**Biochemist:** The target is a chromosome segregation ATPase from Nostocales, possibly a single domain of it: MPDTSTLEPLQNMPPLQQDEPSFPLPTTGNWYLLNVRSKKRESFLKYLNLAIAQHNLQEVILEVQIPQDKVYEDIVLVNLSNFNIANSELKKVEHFQSIQRKPLSLQQVSRMIRTE

The starting binder is an antibody Fv: VH: QVQLVESGGGVVRPGRSLRLSCAASGFTFYDHAMNWVRQAPGKGLEWVAYISNILGRLYYRDSVKGRFTISRDDSKNTLYLQMNSLRTEDTAVYYCARTSLLFTPDDVYSNVMDVWGLGTTVTVSS VL: DIVMTQSPLSLSVTPGEPASISCRSSQSLLYNGRYNYLDWYLQKPGHSPQLLIYLASNRFSGVPDRFSGSGSGTEYTLKISRVEAEDVGVYYCMQNFQRPLTFGQGTKLEIK

Structure prediction before any mutation:
Amino acid sequence: MPDTSTLEPLQNMPPLQQDEPSFPLPTTGNWYLLNVRSKKRESFLKYLNLAIAQHNLQEVILEVQIPQDKVYEDIVLVNLSNFNIANSELKKVEHFQSIQRKPLSLQQVSRMIRTE
Amino acid sequence: QVQLVESGGGVVRPGRSLRLSCAASGFTFYDHAMNWVRQAPGKGLEWVAYISNILGRLYYRDSVKGRFTISRDDSKNTLYLQMNSLRTEDTAVYYCARTSLLFTPDDVYSNVMDVWGLGTTVTVSS
Amino acid sequence: DIVMTQSPLSLSVTPGEPASISCRSSQSLLYNGRYNYLDWYLQKPGHSPQLLIYLASNRFSGVPDRFSGSGSGTEYTLKISRVEAEDVGVYYCMQNFQRPLTFGQGTKLEIK
Repeated sequence: MPDTSTLEPLQNMPPLQQDEPSFPLPTTGNWYLLNVRSKKRESFLKYLNLAIAQHNLQEVILEVQIPQDKVYEDIVLVNLSNFNIANSELKKVEHFQSIQRKPLSLQQVSRMIRTE
Repeated sequence: QVQLVESGGGVVRPGRSLRLSCAASGFTFYDHAMNWVRQAPGKGLEWVAYISNILGRLYYRDSVKGRFTISRDDSKNTLYLQMNSLRTEDTAVYYCARTSLLFTPDDVYSNVMDVWGLGTTVTVSS
Repeated sequence: DIVMTQSPLSLSVTPGEPASISCRSSQSLLYNGRYNYLDWYLQKPGHSPQLLIYLASNRFSGVPDRFSGSGSGTEYTLKISRVEAEDVGVYYCMQNFQRPLTFGQGTKLEIK
């Protein structure tokens, strides 16, 4: 079976091979807490999207979620396949402040993104 | 309360285009990935397309790639499906469906289609 | 694509009696040796689909406890312990393991 390797961004083209077991759904990386500059979260996410496209980070930055509680208004949750690669690229994104190296448990993520 | 309402369906000839809309209310649209799922008359359900929240990642079933474009406008709480080069086999009721993250006590989660719209009918015939 | 095959395709049940619906996938839906990415939906006559079961065995909010799901790998079962008139409709299994998401053909449940 010839492998289909993609050199393109994976924005709308997840694997052409339907039997790949490691496709990130469910998400296969670890969740991390990312701090952004005060009141700049929406702007940060726009720049993050651009950086992911420009540097082909789709396989490194797998998913992004926003906490529901206003206490976390300057926090972004990111699922990363490789922390060191992601961290080096995230530091370049405008309004990035910091990212915690210790991953969150899924229970912590659940508590932050749940409504009610 | 939580509601999804599709519109834009109609009767068109093969080769023509339609744009479906799905208006969301009662929840924070930006927090949810979205899907289109269709059902041909008398047939089962068929997933069509997906768009993630925040990053806007897109996925399509093969039979619609290059013809259909899923998109969202978070400022209007609206999901779209642009359907070009329509074929008779695209005839179906089209549902939009919200994806929510549900977690287990075992620290795994699933993205489930927990809220579905009412559907809008697309008929492609000569 | 992962092919989902339901059995039976039609089921006629006396109210108060149990019903069982099988779903088989063409490949395993088991993730990390623990989690089965199989969901069940009900489409009542004239309505859109509604989620019943996710991750093979977890009832969605508001779903009565007479509904239960089980199975692992490639074989899954939805059981209704005592069928009620409101349970009439078409039941679909769906794999949520990989894209494209795919459904079984549906099982129509009717009251005798």

What is the site like?

**Structural biologist:** It spans a strand with exposed backbone, neighboring helices and a proline-rich loop. All structures and binding effects here are computed rather than measured. Numbering runs sequentially along each chain. Binder residues carry HC or LC, for heavy or light chain; unmarked residues are the target's.

**Biochemist:** HC Ile54 rests against Leu45, Val64, Gln65 and Ile66. Give me a call on HC Ile54 to Ser: keep, cut, or indifferent?

**Structural biologist:** Cut; predicted binding worsens sharply. No reliable pose emerges, but serine is probably too small and polar for this largely hydrophobic patch.

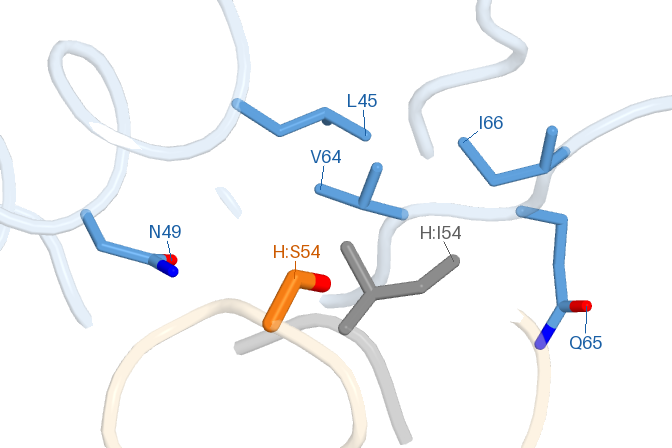
HC Ile54 to Ser near Leu45, Val64 and Ile66, with the old side chain gray, the new orange and target residues blue. In every panel, a dashed line is a polar contact in that particular model; only those that persist from model to model count as bonds in the text.

**Biochemist:** HC Asn53 only grazes Gln65. Would HC Asn53 to Trp be worth keeping?

**Structural biologist:** No, predicted binding declines steeply. The binder cannot be placed with confidence; perhaps an indole has no room beside the strand.

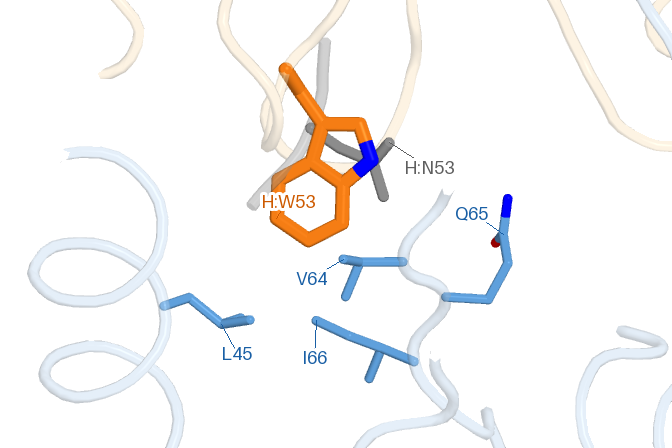
HC Asn53 to Trp near Val64 and Gln65.

**Biochemist:** I only have budget for improvements. HC Leu58 has no stable contact, while LC Arg99 lies against Phe23 and Leu25. Does HC Leu58 to Asn with LC Arg99 to His qualify?

**Structural biologist:** It doesn't; computed binding is flat. HC Asn58 stays unengaged. LC His99 keeps Leu25 and trades Phe23 for a backbone hydrogen bond to Ser22, possibly an even exchange.

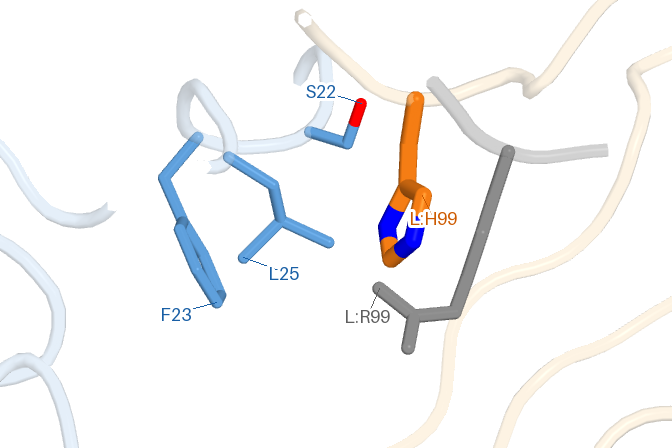
LC Arg99 to His near Ser22, Phe23 and Leu25.

**Biochemist:** HC Val108 just brushes Leu106. Explain briefly how HC Val108 to Ile, plus the unengaged HC Leu58 to Ile, changes binding.

**Structural biologist:** The pair leaves predicted binding as is. The pose moves, but both positions remain peripheral, which may explain the tolerance.

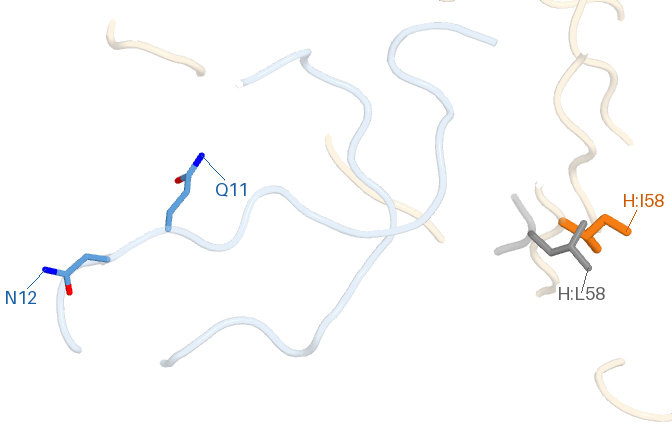
HC Leu58 to Ile, with Gln11 and Asn12.

**Biochemist:** HC Asp31 hydrogen-bonds to Gln68, and HC Asn111 skims Leu25 and Glu63. Would you expect HC Asp31 to Ile with HC Asn111 to Arg to loosen the hold?

**Structural biologist:** No, the modelled hold tightens, making this the running best. HC Ile31 meets Ile66 and Gln68, while HC Arg111 leans on Leu25 and forms a salt bridge with Glu63. In the shifted pose, HC Asn53 bonds to the Val64 backbone. Hydrophobic burial and charge pairing could both help, but neither substitution is isolated.

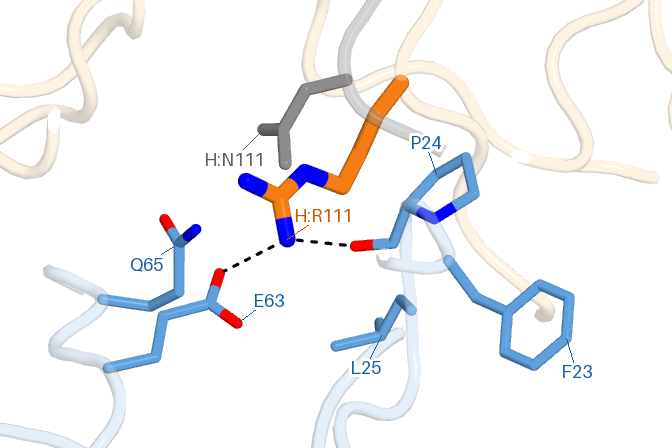
HC Asn111 to Arg near Leu25 and Glu63.

**Biochemist:** HC Leu55 now sits against Glu63 and Val64. Your call on HC Leu55 to Tyr?

**Structural biologist:** Cut; predicted binding worsens. Tyrosine contacts Asn49 instead, and HC Tyr109 loses its hydrogen bond to Gln65 as the binder moves. The ring probably fits the strand less well.

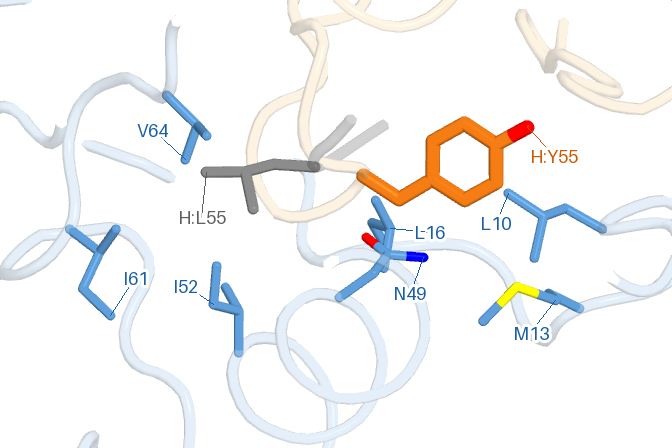
HC Leu55 to Tyr near Asn49 and Val64.

**Biochemist:** Take that same strand contact, HC Leu55, to Trp, and LC Tyr35, which has no lasting contact, to Arg. Is that worth adopting?

**Structural biologist:** No, computed binding falls greatly. LC Arg35 stays free, and HC Trp55 reaches Ile52, Gln58, Ile61 and Leu62, while HC Arg57 loses its bond to the Ile61 backbone. Bulk may displace the binder loop, though either substitution could contribute.

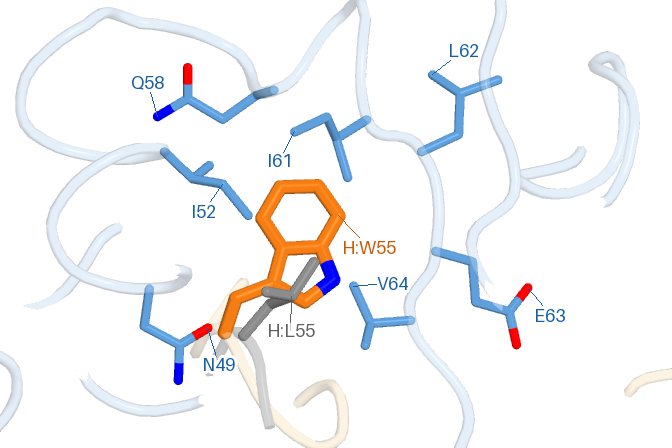
HC Leu55 to Trp near Ile52, Ile61 and Leu62.

**Biochemist:** LC Tyr31 lies on Pro26. Does LC Tyr31 to Ser earn a place in my budget?

**Structural biologist:** It doesn't; expected binding is flat. Serine gives up Pro26, but HC Tyr59 and LC Arg99 settle onto Phe23, perhaps compensating.

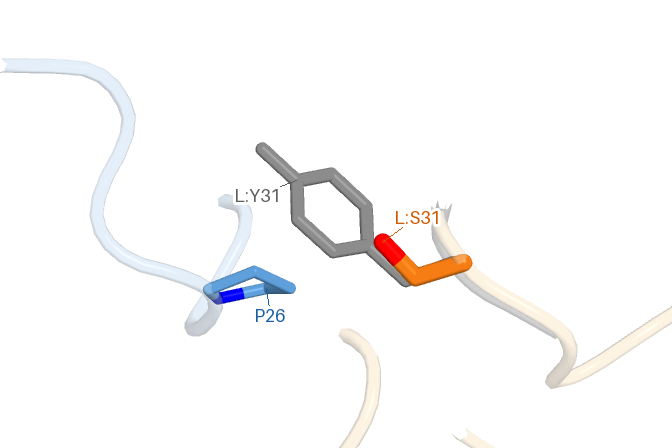
LC Tyr31 to Ser near Pro26, with the old binder overlaid on the new pose.

**Biochemist:** HC Leu58 now grazes Met13, and HC Leu101 contacts Thr115. How does HC Leu58 to Arg with HC Leu101 to Ile change binding?

**Structural biologist:** Predicted binding stays about the same. HC Arg58 reaches Pro15 and HC Ile101 meets Gln65, while HC Tyr109 exchanges its Gln65 bond for contact with Leu106. Gains and losses seem to cancel.

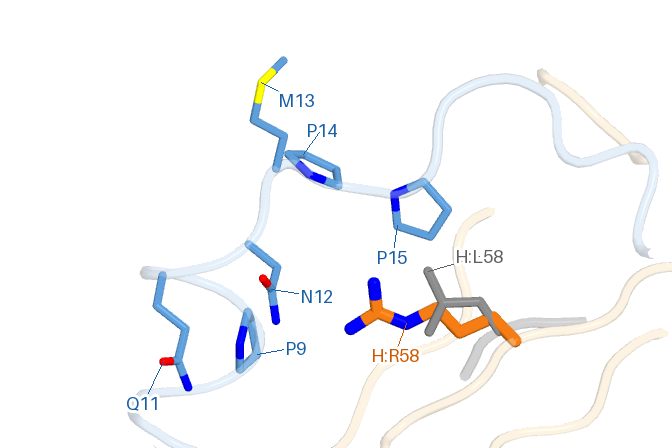
HC Leu58 to Arg near Met13 and Pro15.

**Biochemist:** HC Ile54 covers Leu45 and Val64, with a backbone hydrogen bond to Asn49. Would HC Ile54 to Asn loosen the hold?

**Structural biologist:** Yes, the predicted hold loosens severely, leaving no trustworthy pose. Asparagine is closer to isoleucine in size than serine is, so hydrophobic character probably matters here.

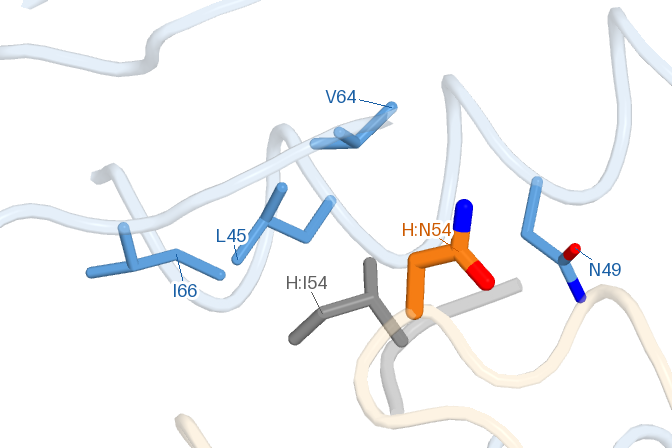
HC Ile54 to Asn near Leu45, Asn49 and Val64.

**Biochemist:** HC Asp107 has a salt bridge to Arg114 and a backbone bond to Ser110; HC Arg111 engages Glu63 and Leu25. HC Asp107 to Asn with HC Arg111 to Met: keep, cut, or indifferent?

**Structural biologist:** Indifferent; computed binding is flat, so the running best stands. HC Asn107 rests on Leu106 and Gln107, and HC Met111 hardly reaches Gln65. Both salt bridges disappear, suggesting that they add little or that repacking compensates.

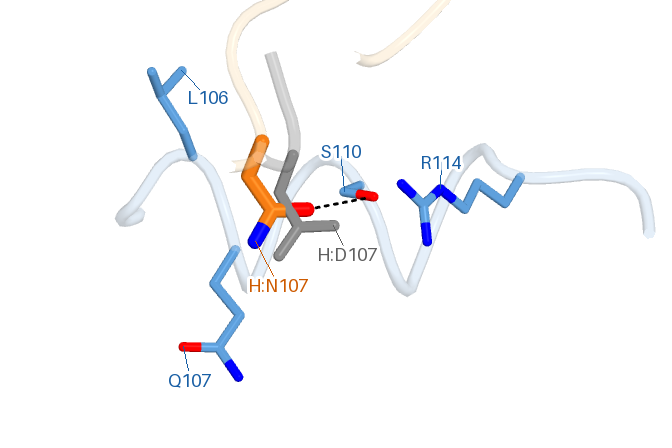
HC Asp107 to Asn near Leu106 and Arg114, with the old binder overlaid on the new pose.

**Biochemist:** HC Tyr109 touches Leu25 and Ile113 and hydrogen-bonds to Gln65; HC Leu58 only brushes Met13. Would HC Tyr109 to Asn with HC Leu58 to Gly be worth keeping?

**Structural biologist:** No, predicted binding declines. HC Asn109 makes only a backbone bond to Ser110, HC Gly58 has no stable partner, and HC Asn53 releases Val64. Losing the ring is a plausible cause, but glycine could also make its loop too flexible.

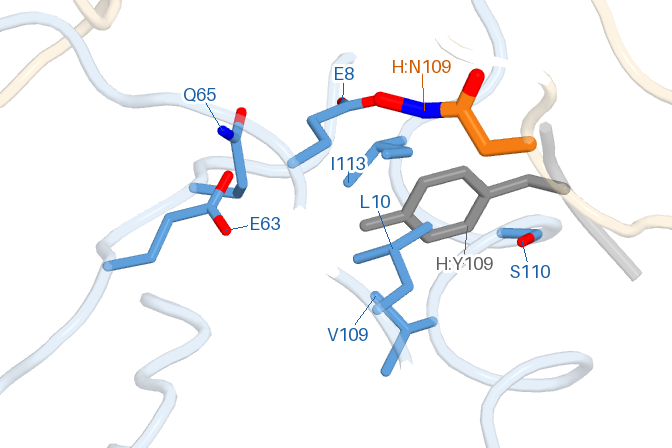
HC Tyr109 to Asn near Gln65, Ser110 and Ile113.

**Biochemist:** HC Arg57 bonds to the backbones of Gln58 and Ile61, and HC Leu101 touches Thr115. Does HC Arg57 to Ile with HC Leu101 to Asp qualify for the budget?

**Structural biologist:** It doesn't; modelled binding drops a long way. HC Ile57 touches Gln18 and loses those bonds, while HC Asp101 puts a charge against hydrophobic Ile113. Either could be costly.

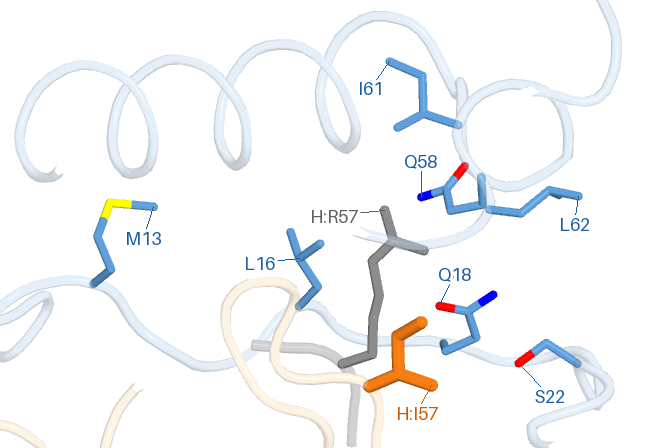
HC Arg57 to Ile near Gln18, Gln58 and Ile61.

**Biochemist:** Starting from those same backbone bonds, what does HC Arg57 to Tyr do to binding?

**Structural biologist:** It boosts predicted binding and joins the running best. Tyrosine keeps a bond to the Ile61 backbone while nestling among Gln18, Ile52, Gln58 and Leu62. The ring likely adds burial while preserving a polar anchor.

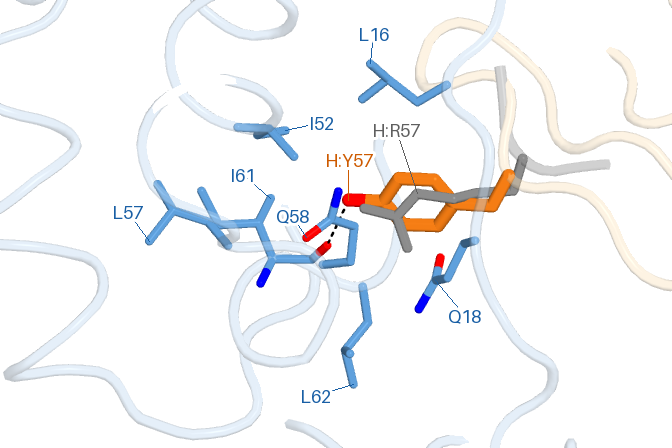
HC Arg57 to Tyr near Ile52, Ile61 and Leu62.

**Biochemist:** With HC Tyr57 seated there and HC Leu58 grazing Gln18, would HC Tyr57 to Arg with HC Leu58 to Thr loosen the hold?

**Structural biologist:** No, the computed hold is about unchanged, and the running best stays. HC Arg57 bonds to the backbones of Gln58, Ile61 and Leu62; HC Thr58 is unengaged. Threonine may help the loop position arginine, so tyrosine's advantage seems to depend on context.

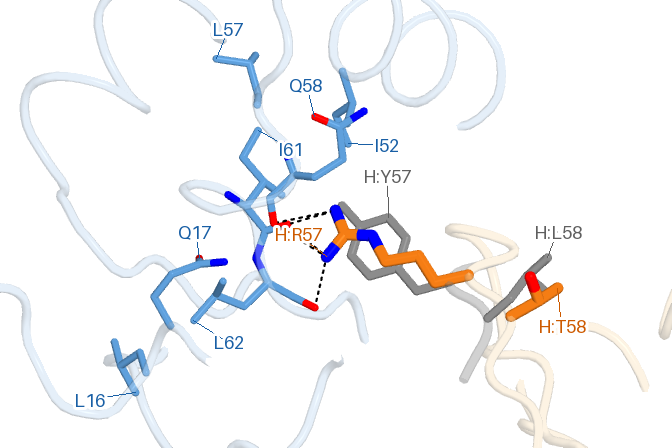
HC Tyr57 to Arg and HC Leu58 to Thr, with Gln58, Ile61 and Leu62.

**Biochemist:** HC Leu55 still contacts Glu63 and Val64. What is your call on HC Leu55 to Met?

**Structural biologist:** Cut; predicted binding worsens. Methionine keeps Val64, reaches Ile52 and makes a backbone bond to Asn49, but it leaves Glu63, and HC Tyr57 loses Leu62. Given the aromatic trials too, leucine's compact branching appears to fit best.

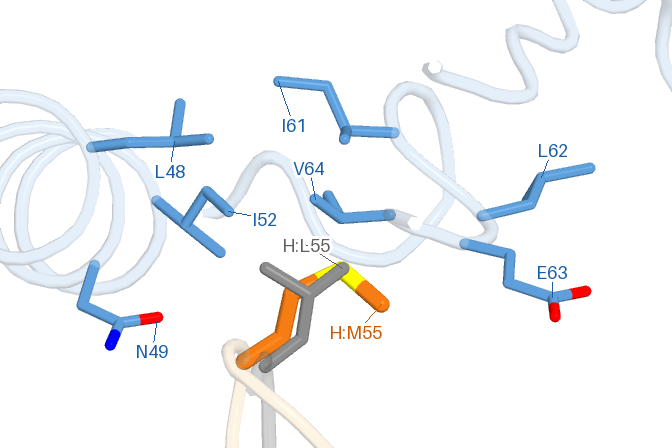
HC Leu55 to Met near Ile52, Glu63 and Val64.

**Biochemist:** LC Arg99 and LC Leu101 both lean on Leu25. Would LC Arg99 to Leu with LC Leu101 to Tyr be worth adopting?

**Structural biologist:** Yes, predicted binding improves, and both are kept. The new side chains gather around Phe23 with HC Tyr50. Burying that ring probably outweighs the polar contacts lost by HC Asp107 and HC Tyr109, though the credit belongs to the pair.

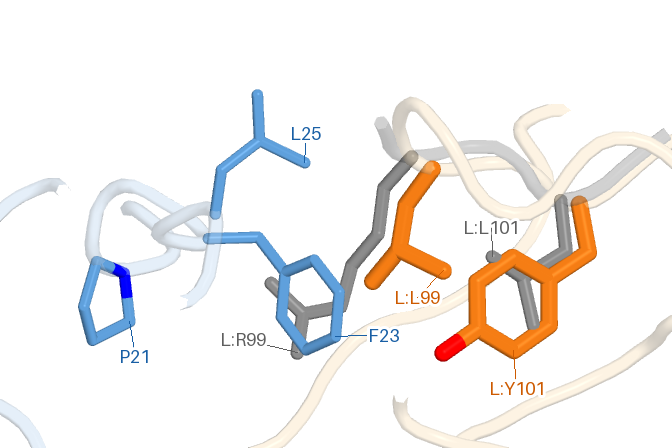
LC Arg99 to Leu and LC Leu101 to Tyr near Phe23 and Leu25.

**Biochemist:** Which design is best overall?

**Structural biologist:** That one, with a confidently modelled interface and far better predicted binding than the start. It carries HC Ile31, HC Tyr57, HC Arg111, LC Leu99 and LC Tyr101: VH: QVQLVESGGGVVRPGRSLRLSCAASGFTFYIHAMNWVRQAPGKGLEWVAYISNILGYLYYRDSVKGRFTISRDDSKNTLYLQMNSLRTEDTAVYYCARTSLLFTPDDVYSRVMDVWGLGTTVTVSS VL: DIVMTQSPLSLSVTPGEPASISCRSSQSLLYNGRYNYLDWYLQKPGHSPQLLIYLASNRFSGVPDRFSGSGSGTEYTLKISRVEAEDVGVYYCMQNFQLPYTFGQGTKLEIK

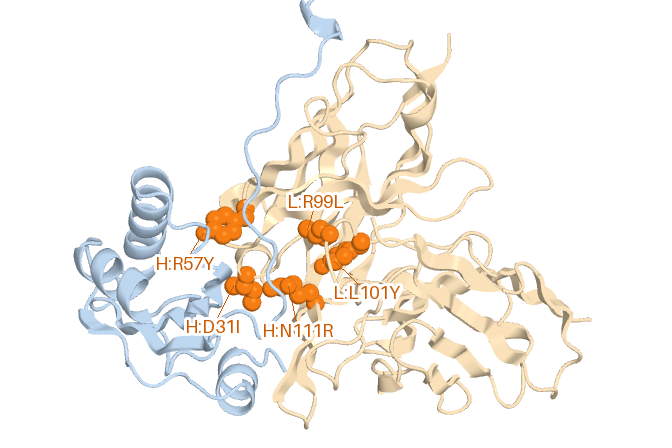
The final complex, with the target pale blue, the binder pale orange and side chains that differ from the start as orange spheres.

**Biochemist:** What does this target want from a binder?

**Structural biologist:** The predictions favor branched hydrophobic side chains, HC Ile54 and HC Leu55, around Val64. Flanking them, a small HC Asn53 and a tyrosine at HC 57, or arginine in some contexts, hydrogen-bond to the target backbone. HC Ile31 covers Ile66, LC Leu99 and LC Tyr101 cover Phe23, and the aromatic HC Phe103 and HC Tyr109 meet Leu106. HC Arg111 pairs with Glu63, though that bridge appears replaceable, and HC 58 tolerates varied side chains.

They disfavor polar residues at HC 54, a bulky ring at HC 53, and longer or aromatic side chains at HC 55. Less certainly, since those trials involve pairs, they argue against removing the HC Tyr109 ring, losing hydrogen bonding at HC 57, or placing glycine at HC 58 or an acid at HC 101.